Designing a minibinder against a DUF5071 protein

A tyrosine stands out on this target, set on a helix among leucines, with charged residues nearby. The target is a DUF5071 domain-containing protein from Pseudomonadota, and the sequence used may be a single domain of it.

Target sequence: MCSDLAALLPRDKFDTERAEAIVALGFPAVEPIVPALLEWMQDMNWPVAQVLQPFLAGIGTPLYPHLRRILQADDDV

Starting binder, 89 residues: SLRAAKLRRAQRKVRALMLLLAQSALADPNPEAAGEQLADLIIKAIEKYKDDPKMLQSIRDTWEEVKAILEKAGRPELAGPVDRELAAN

Here is the predicted structure of the unmutated complex.
């Protein structure tokens, strides 16, 4: 299940087709990959980020622990 | 340089997450909980970067952006907890 969901992750910032498939599958089905989806929220100019923002925002309370973790994590190089 | 590119990436990521948080707060049916989550997450971001003036400035600039979004949506009260915490600092 998690490996099948990982195959849905966008391949680049322009891969809105995969982002839209994730949105269509919906929450909570995609919950295991929400941390990976939040990594695509790196720049709101990215088409993938624009597709994912309203979907992720609509998750509600289950989203906040994931946001907290990412905001508190050290930045990658 | 690598250091400058790393800073700009961090700035853009934090901004994108703060904008997502704003949209999450607007979608939340519980306005008290939404305001508290905004405060919790934004103040934690400020604490993480307390020794980084460029990141702190970016966070403050984005917070003004978020407040404008909240006001345009008719929900300026969601900014209250964060503004109180910022005023205390």
């Amino acid at each position: 299940m998690c490996s099948d969901l990982a195959a849905l992750l966008p391949r680049d910032k322009f891969d809105t087709e995969r982002a839209e498939a994730i949105v269509a599958l919906g929450f909570p089905a995609v919950e295991p990959i929400v941390p990976a989806l939040l990594e695509w929220m790196q720049d709101m100019n990215w088409p993938v980020a624009q597709v994912l923002q309203p979907f992720l925002a609509g998750i509600g309370t289950p989203l906040y622990p994931h946001l907290r973790r990412i905001l508190q994590a050290d930045d990658d190089v | 340089s690598l250091r400058a590119a790393k800073l700009r990436r961090a700035q853009r990521k934090v901004r994108a997450l703060m904008l997502l948080l704003a949209q999450s707060a607007l979608a939340d049916p519980n306005p008290e909980a939404a305001g508290e989550q905004l405060a919790d997450l934004i103040i934690k971001a400020i604490e993480k970067y307390k020794d980084d003036p460029k990141m702190l400035q970016s966070i403050r600039d984005t917070w003004e952006e978020v407040k404008a979004i909240l006001e345009k949506a008719g929900r300026p009260e969601l900014a209250g907890p964060v503004d109180r915490e910022l005023a205390a600092n």

The tyrosine is the target's Tyr64, and two binder helices lie against the surface around it. The first places Leu17, Leu20 and Leu21 on a largely hydrophobic stretch, while the second runs past target Arg68, Leu71 and Gln72. Every structure and outcome described here is computed, and none is measured. Each candidate is built on the best design so far, called the template, and is compared with it.

1. Glutamate in place of the binder's Leu41 comes out behind in the prediction. The leucine, on the second helix, rests against target Leu67, Arg68 and Leu71. Glutamate forms a salt bridge with the arginine but leaves both leucines, which suggests that the charge pair does not repay the lost hydrophobic contact. The template is unchanged.

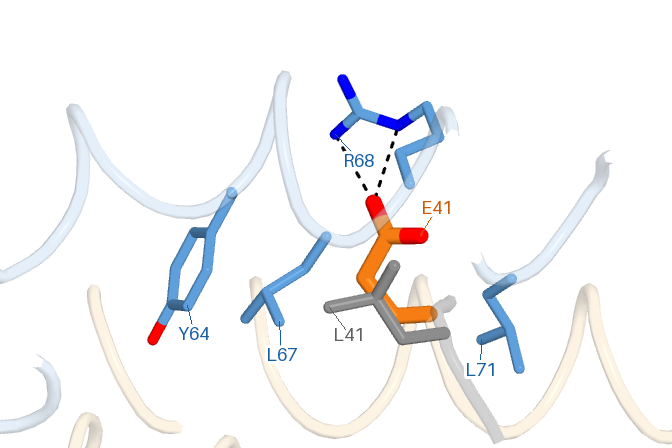
Glutamate (new side chain, orange) replaces binder Leu41 (old side chain, gray) beside target Tyr64, Leu67, Arg68 and Leu71 (blue). In every panel, a dashed line is a polar contact in that particular model; some don't hold up in repeat predictions, and the text doesn't count them.

2. With arginine in place of the same Leu41, the candidate scores far below the template. The arginine lies against target Tyr64 instead of the leucine's partners, and binder Leu20 loses touch with target Leu63. Both charges thus fare worse than leucine here, the positive one perhaps more so because target Arg68 is close. Leucine stays.

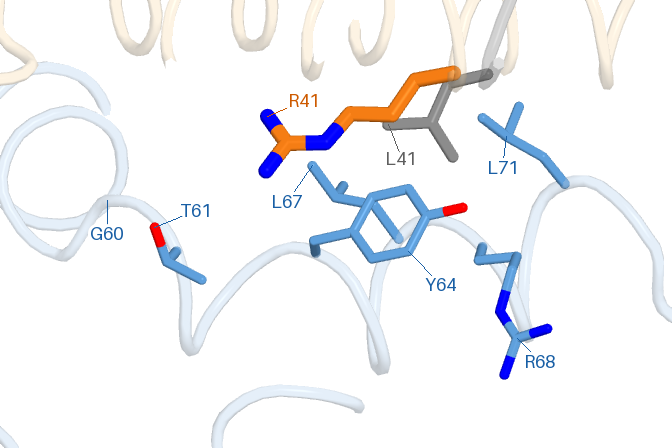
Arginine replaces binder Leu41 near target Tyr64, Leu67, Arg68 and Leu71.

3. Leucine in place of the binder's Lys6 leaves the prediction about level. The lysine, early in the first helix, touches target Val77, whereas the leucine finds no lasting partner. That peripheral contact appears to count for little in this template, which keeps its lysine.

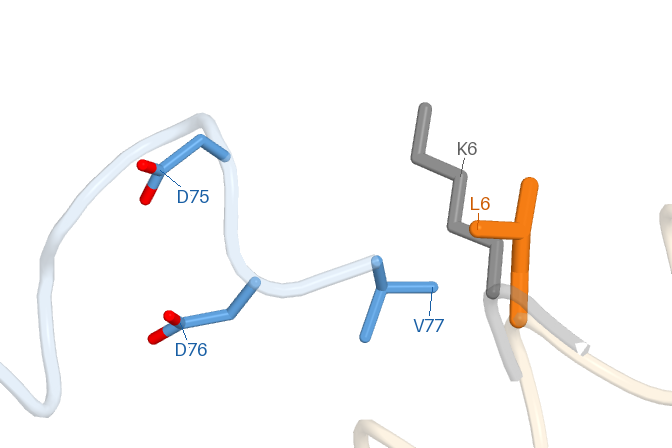
Leucine replaces binder Lys6 near target Asp75, Asp76 and Val77.

4. Serine in place of the binder's Lys13 is disfavored by the calculation. From the first helix, lysine makes a salt bridge to target Glu39, lies against target Gln42 and shares a backbone hydrogen bond with it. Serine only grazes the glutamine. Being short and neutral, it probably cannot serve a position that calls for reach and charge, and the change is dropped.

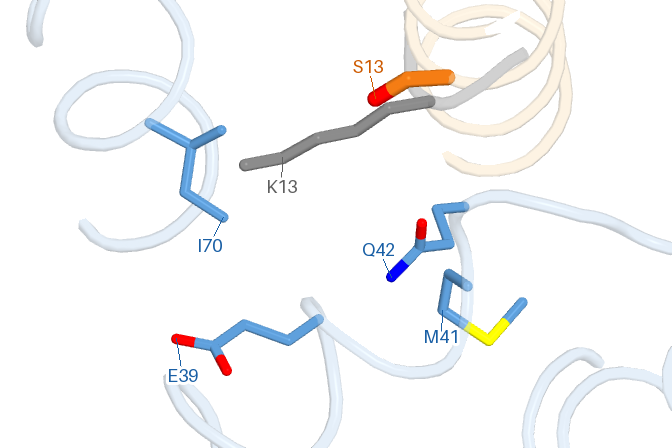
Serine replaces binder Lys13, with target Glu39, Met41, Gln42 and Ile70 shown.

5. Tryptophan in place of the binder's Leu20 makes the modelled interaction much weaker. This first-helix leucine nestles among target Gln53, Leu56, Ala57, Leu63 and Leu67. With tryptophan, the prediction settles on no reliable arrangement of the two proteins, so new contacts cannot be read. The likely cause is a ring system too large for the space. The template stands.

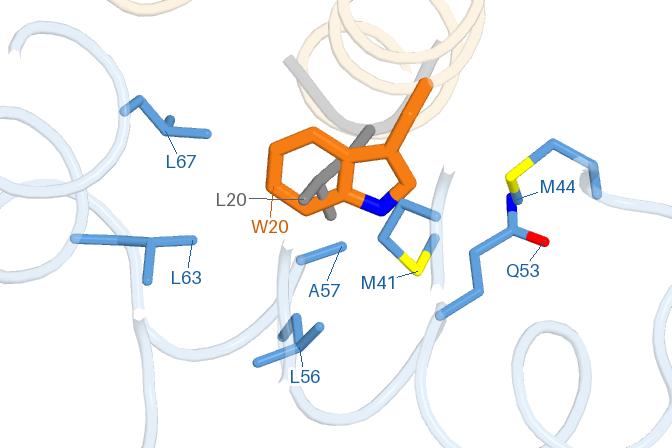
Tryptophan replaces binder Leu20 amid target Gln53, Leu56, Ala57, Leu63 and Leu67.

6. Arginine in place of the binder's Lys44 scores about the same as the template. Either side chain, projecting from the second helix, puts a positive charge next to target Arg68. Contact with target Gln72 is lost, while binder Lys13 gains a salt bridge to target Asp75, among other shifts. Gains and losses may simply cancel, and lysine is retained.

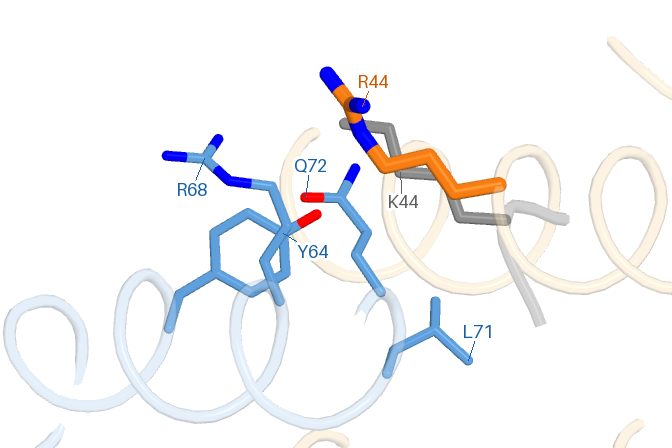
Arginine replaces binder Lys44 beside target Arg68, Leu71 and Gln72.

7. Arginine in place of the binder's Ala10 comes out ahead in the prediction. Alanine at this first-helix position has no consistent contact with the target. Arginine reaches Asp75 in a target loop, lying against it and forming a salt bridge. The gain plausibly comes from adding a charge pair where there was no contact to sacrifice. This candidate becomes the template.

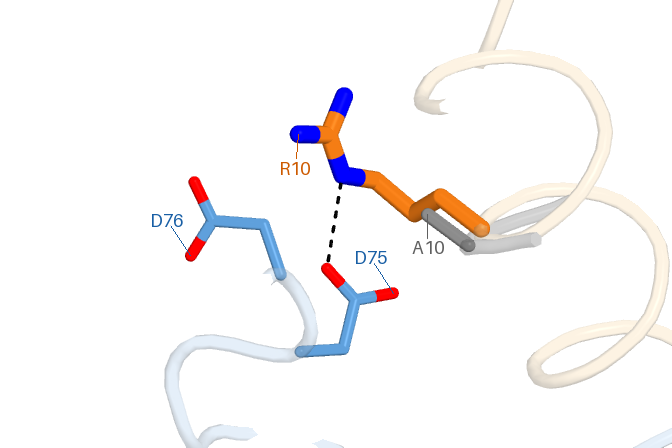
Arginine replaces binder Ala10 near target Asp75 and Asp76.

8. Lysine in place of the binder's Leu20 falls far behind the new template in the prediction. As with tryptophan, the leucine's seat among the target's hydrophobic side chains gives way to a complex too uncertain to interpret. Lysine is slender and flexible, so the probable difficulty this time is burying a charge. Leucine is kept.

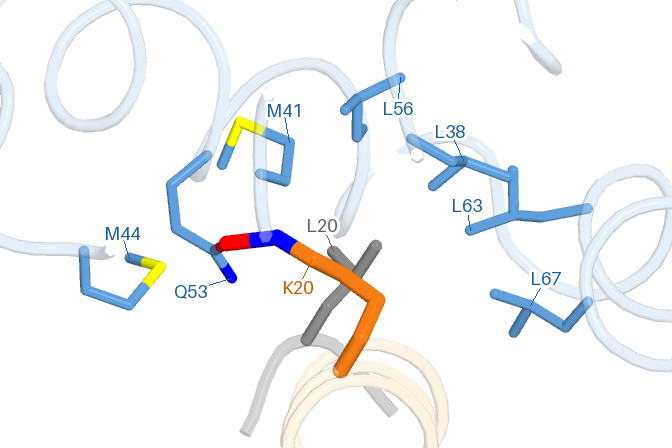
Lysine replaces binder Leu20 amid target Met41, Leu56, Leu63 and Leu67.

9. With aspartate in place of the binder's Arg10, the modelled interaction gets weaker. The salt bridge to target Asp75 disappears, and aspartate holds no steady contact of its own. Binder Lys13 also exchanges its pairing with target Glu39 for contact with target Ile70. Together with the alanine comparison, this points to a preference for a long, positive side chain facing the acidic loop, and Arg10 remains.

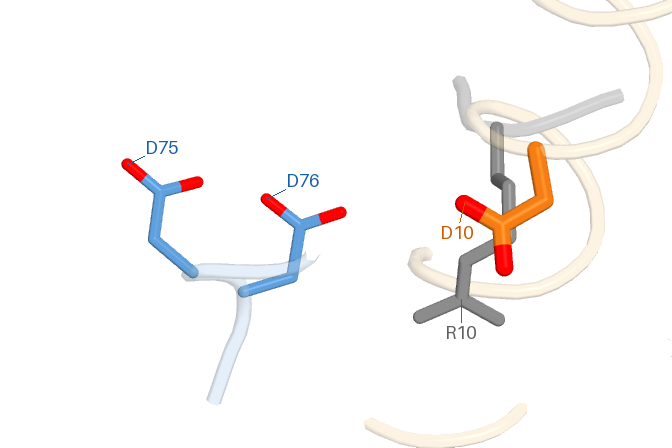
Aspartate replaces binder Arg10 near target Asp75 and Asp76.

10. A candidate with leucine in place of binder Ala25, leucine in place of Asp28 and asparagine in place of Asp40 is strongly disfavored by the calculation. Ala25, on the first helix, brushes target Tyr64, but its replacement has no stable contact. In the following loop, Leu28 only skims target Gly60 and Tyr64, where aspartate makes a hydrogen bond to the tyrosine. On the second helix, Asn40 gives up the salt bridge to target Arg68. The lost polar links may explain the drop, though no single change can be blamed. None is adopted.

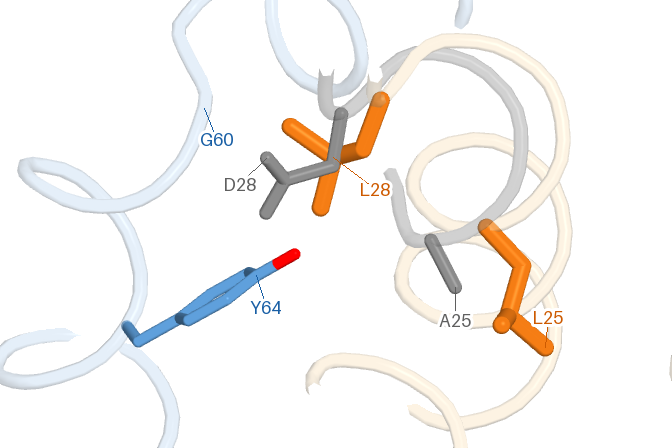
Leucines replace binder Asp28 and Ala25 near target Gly60 and Tyr64.

11. Glutamine in place of the binder's Ala16 scores below the template. The alanine, on the first helix, sits against target Asp43 and Met44, while glutamine meets target Met41 and Gln42 instead. A small side chain may let the helix lie closer, although the contacts alone do not settle the reason. Alanine stays.

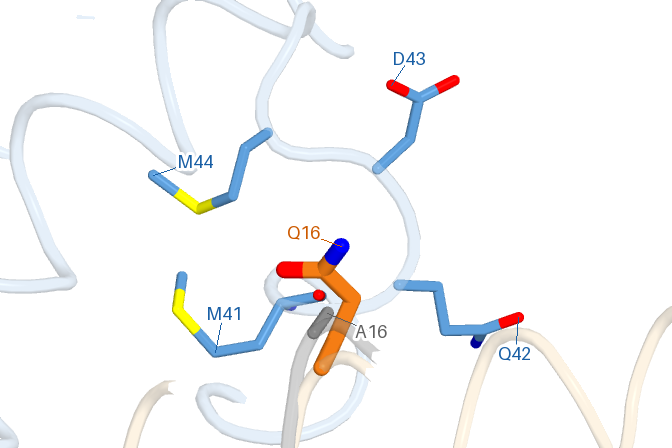
Glutamine replaces binder Ala16 beside target Met41, Gln42, Asp43 and Met44.

12. Tyrosines in place of binder Arg9 and Arg12, with methionine in place of Gln23, come out far behind in the prediction. All lie on the first helix. Tyr9 gains a hydrogen bond to target Glu39 and contact with Gln42, but Tyr12 keeps only a faint touch on target Asp43, as Met23 does on target Gln53. Binder Lys13 also loses its salt bridge to Glu39. Removing positive charge opposite an acidic patch could be costly, but the changes are not tested separately. The template is unchanged.

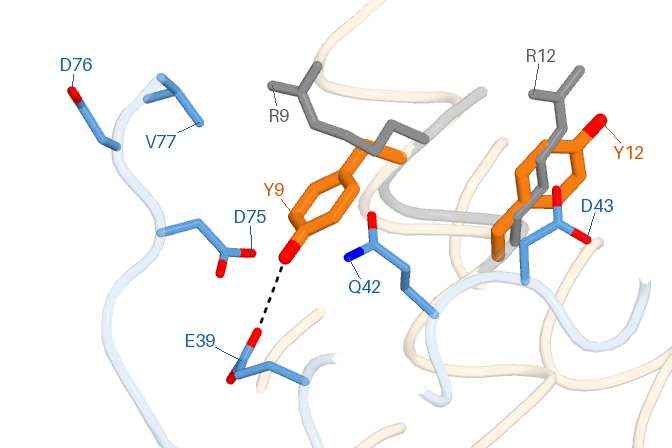
Tyrosines replace binder Arg9 and Arg12, with target Glu39, Gln42, Asp43 and Asp75 shown.

13. Histidine in place of the binder's Asp52 is strongly favored by the calculation. The aspartate, in a loop after the second helix, has no regular partner, whereas histidine rests on target Val77. Binder Arg10 also reaches that valine and adds hydrogen bonds to the backbone of target Ile70 and Leu71, although binder Asp28 loses its bond to target Tyr64. Removing a negative charge near the target's acidic end may matter as much as the new contact. His52 joins Arg10 in the template.

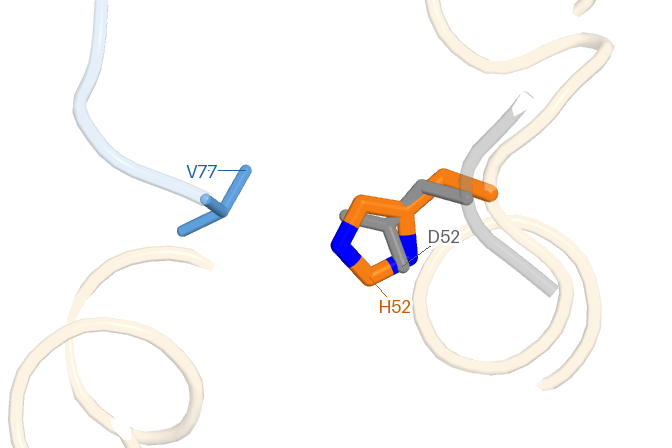
Histidine replaces binder Asp52 near target Val77.

14. With alanines in place of binder Leu17 and Ser24, and methionine in place of Leu38, the modelled interaction gets stronger. On the first helix, Ala17 keeps contact with target Leu71 but leaves Ile70. Ala24 sits against target Ala57 and Gly60, without serine's hydrogen bonds to the target's Ala57 backbone and Tyr64. On the second helix, Met38 reaches that tyrosine, which the leucine does not. Binder Leu20 also gains contact with target Met41 and Leu67, while some contacts along target Gln42 to Met44 lapse. The helices may be settling into a better fit, but the credit belongs to the set, and all three changes are carried forward.

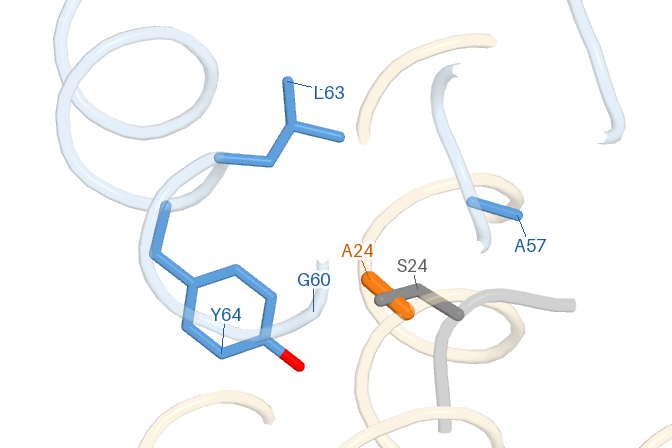
Alanine replaces binder Ser24 beside target Ala57, Gly60, Leu63 and Tyr64.

15. A candidate with arginine in place of binder Lys13, glycine in place of Ala34 and glutamate in place of Gln37 scores below the template. Arg13 preserves the salt bridge to target Glu39 but approaches the like charge of target Arg69, and binder Arg10 loses its bonds to the backbone of target Ile70 and Leu71. On the second helix, positions 34 and 37 meet target Tyr64 much as before. Charge repulsion or glycine's tendency to loosen a helix could contribute, and the set is not kept.

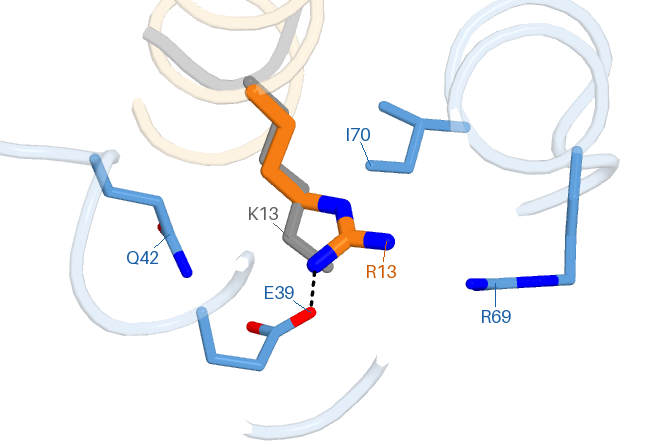
Arginine replaces binder Lys13 near target Glu39, Gln42, Arg69 and Ile70.

16. Phenylalanine in place of the binder's Ala24 comes out far behind in the prediction. Beyond alanine's partners, target Ala57 and Gly60, the ring touches target Leu56, Leu63, Tyr64 and Leu67. Elsewhere some contacts form, but binder Lys6 loses a salt bridge to target Asp76, and binder Arg10 and Leu21 lose hydrogen bonds to target Leu71 and Tyr64, respectively. The ring may act as a wedge that shifts the whole binder, so broader contact need not mean a better fit. Alanine is retained.

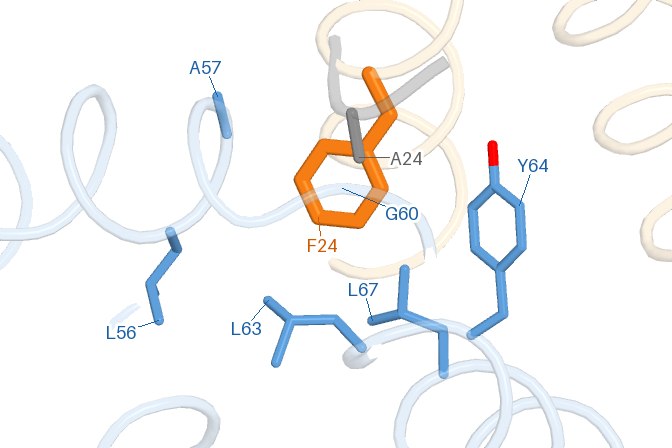
Phenylalanine replaces binder Ala24 amid target Leu56, Ala57, Gly60, Leu63, Tyr64 and Leu67.

The best design overall is candidate 14, which differs from the start by Arg10, Ala17, Ala24, Met38 and His52. It scores far above the starting binder, and its interface is predicted with confidence.

Final binder: SLRAAKLRRRQRKVRAAMLLLAQAALADPNPEAAGEQMADLIIKAIEKYKDHPKMLQSIRDTWEEVKAILEKAGRPELAGPVDRELAAN

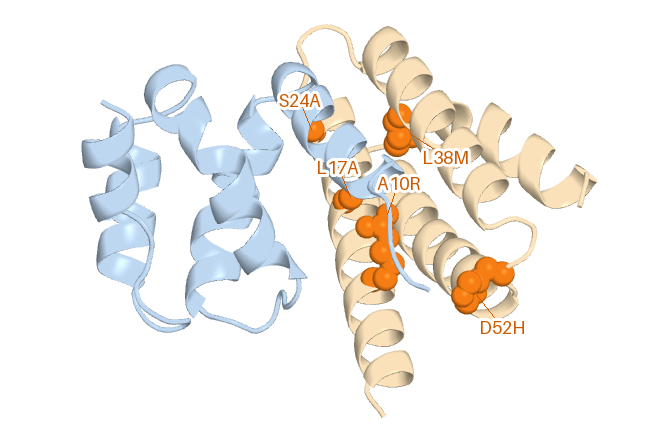
The final complex shows the target in pale blue and the binder in pale orange, with side chains that differ from the start as orange spheres.

For this target, the predictions favor a hydrophobic center bordered by matched charges. Binder positions 20 and 41 carry the center, and leucine does best among the residues tried at each. In the final model, Leu20 meets target Met41 and Leu67, while Leu41 joins binder Leu21, Gln37 and Met38 around target Tyr64. At the border, long positive side chains are favored: Arg10 facing target Asp75 and Lys13 facing target Glu39. Histidine is much preferred to aspartate at binder position 52, beside target Val77.

The calculations also favor keeping binder positions 16 and 24 small, while Ala17 and Met38 are supported only in combination with Ala24. They disfavor a charge at either central leucine, a large ring at position 20 or 24, an acid facing the target's acidic end, and a short neutral residue where Lys13 reaches for its partner.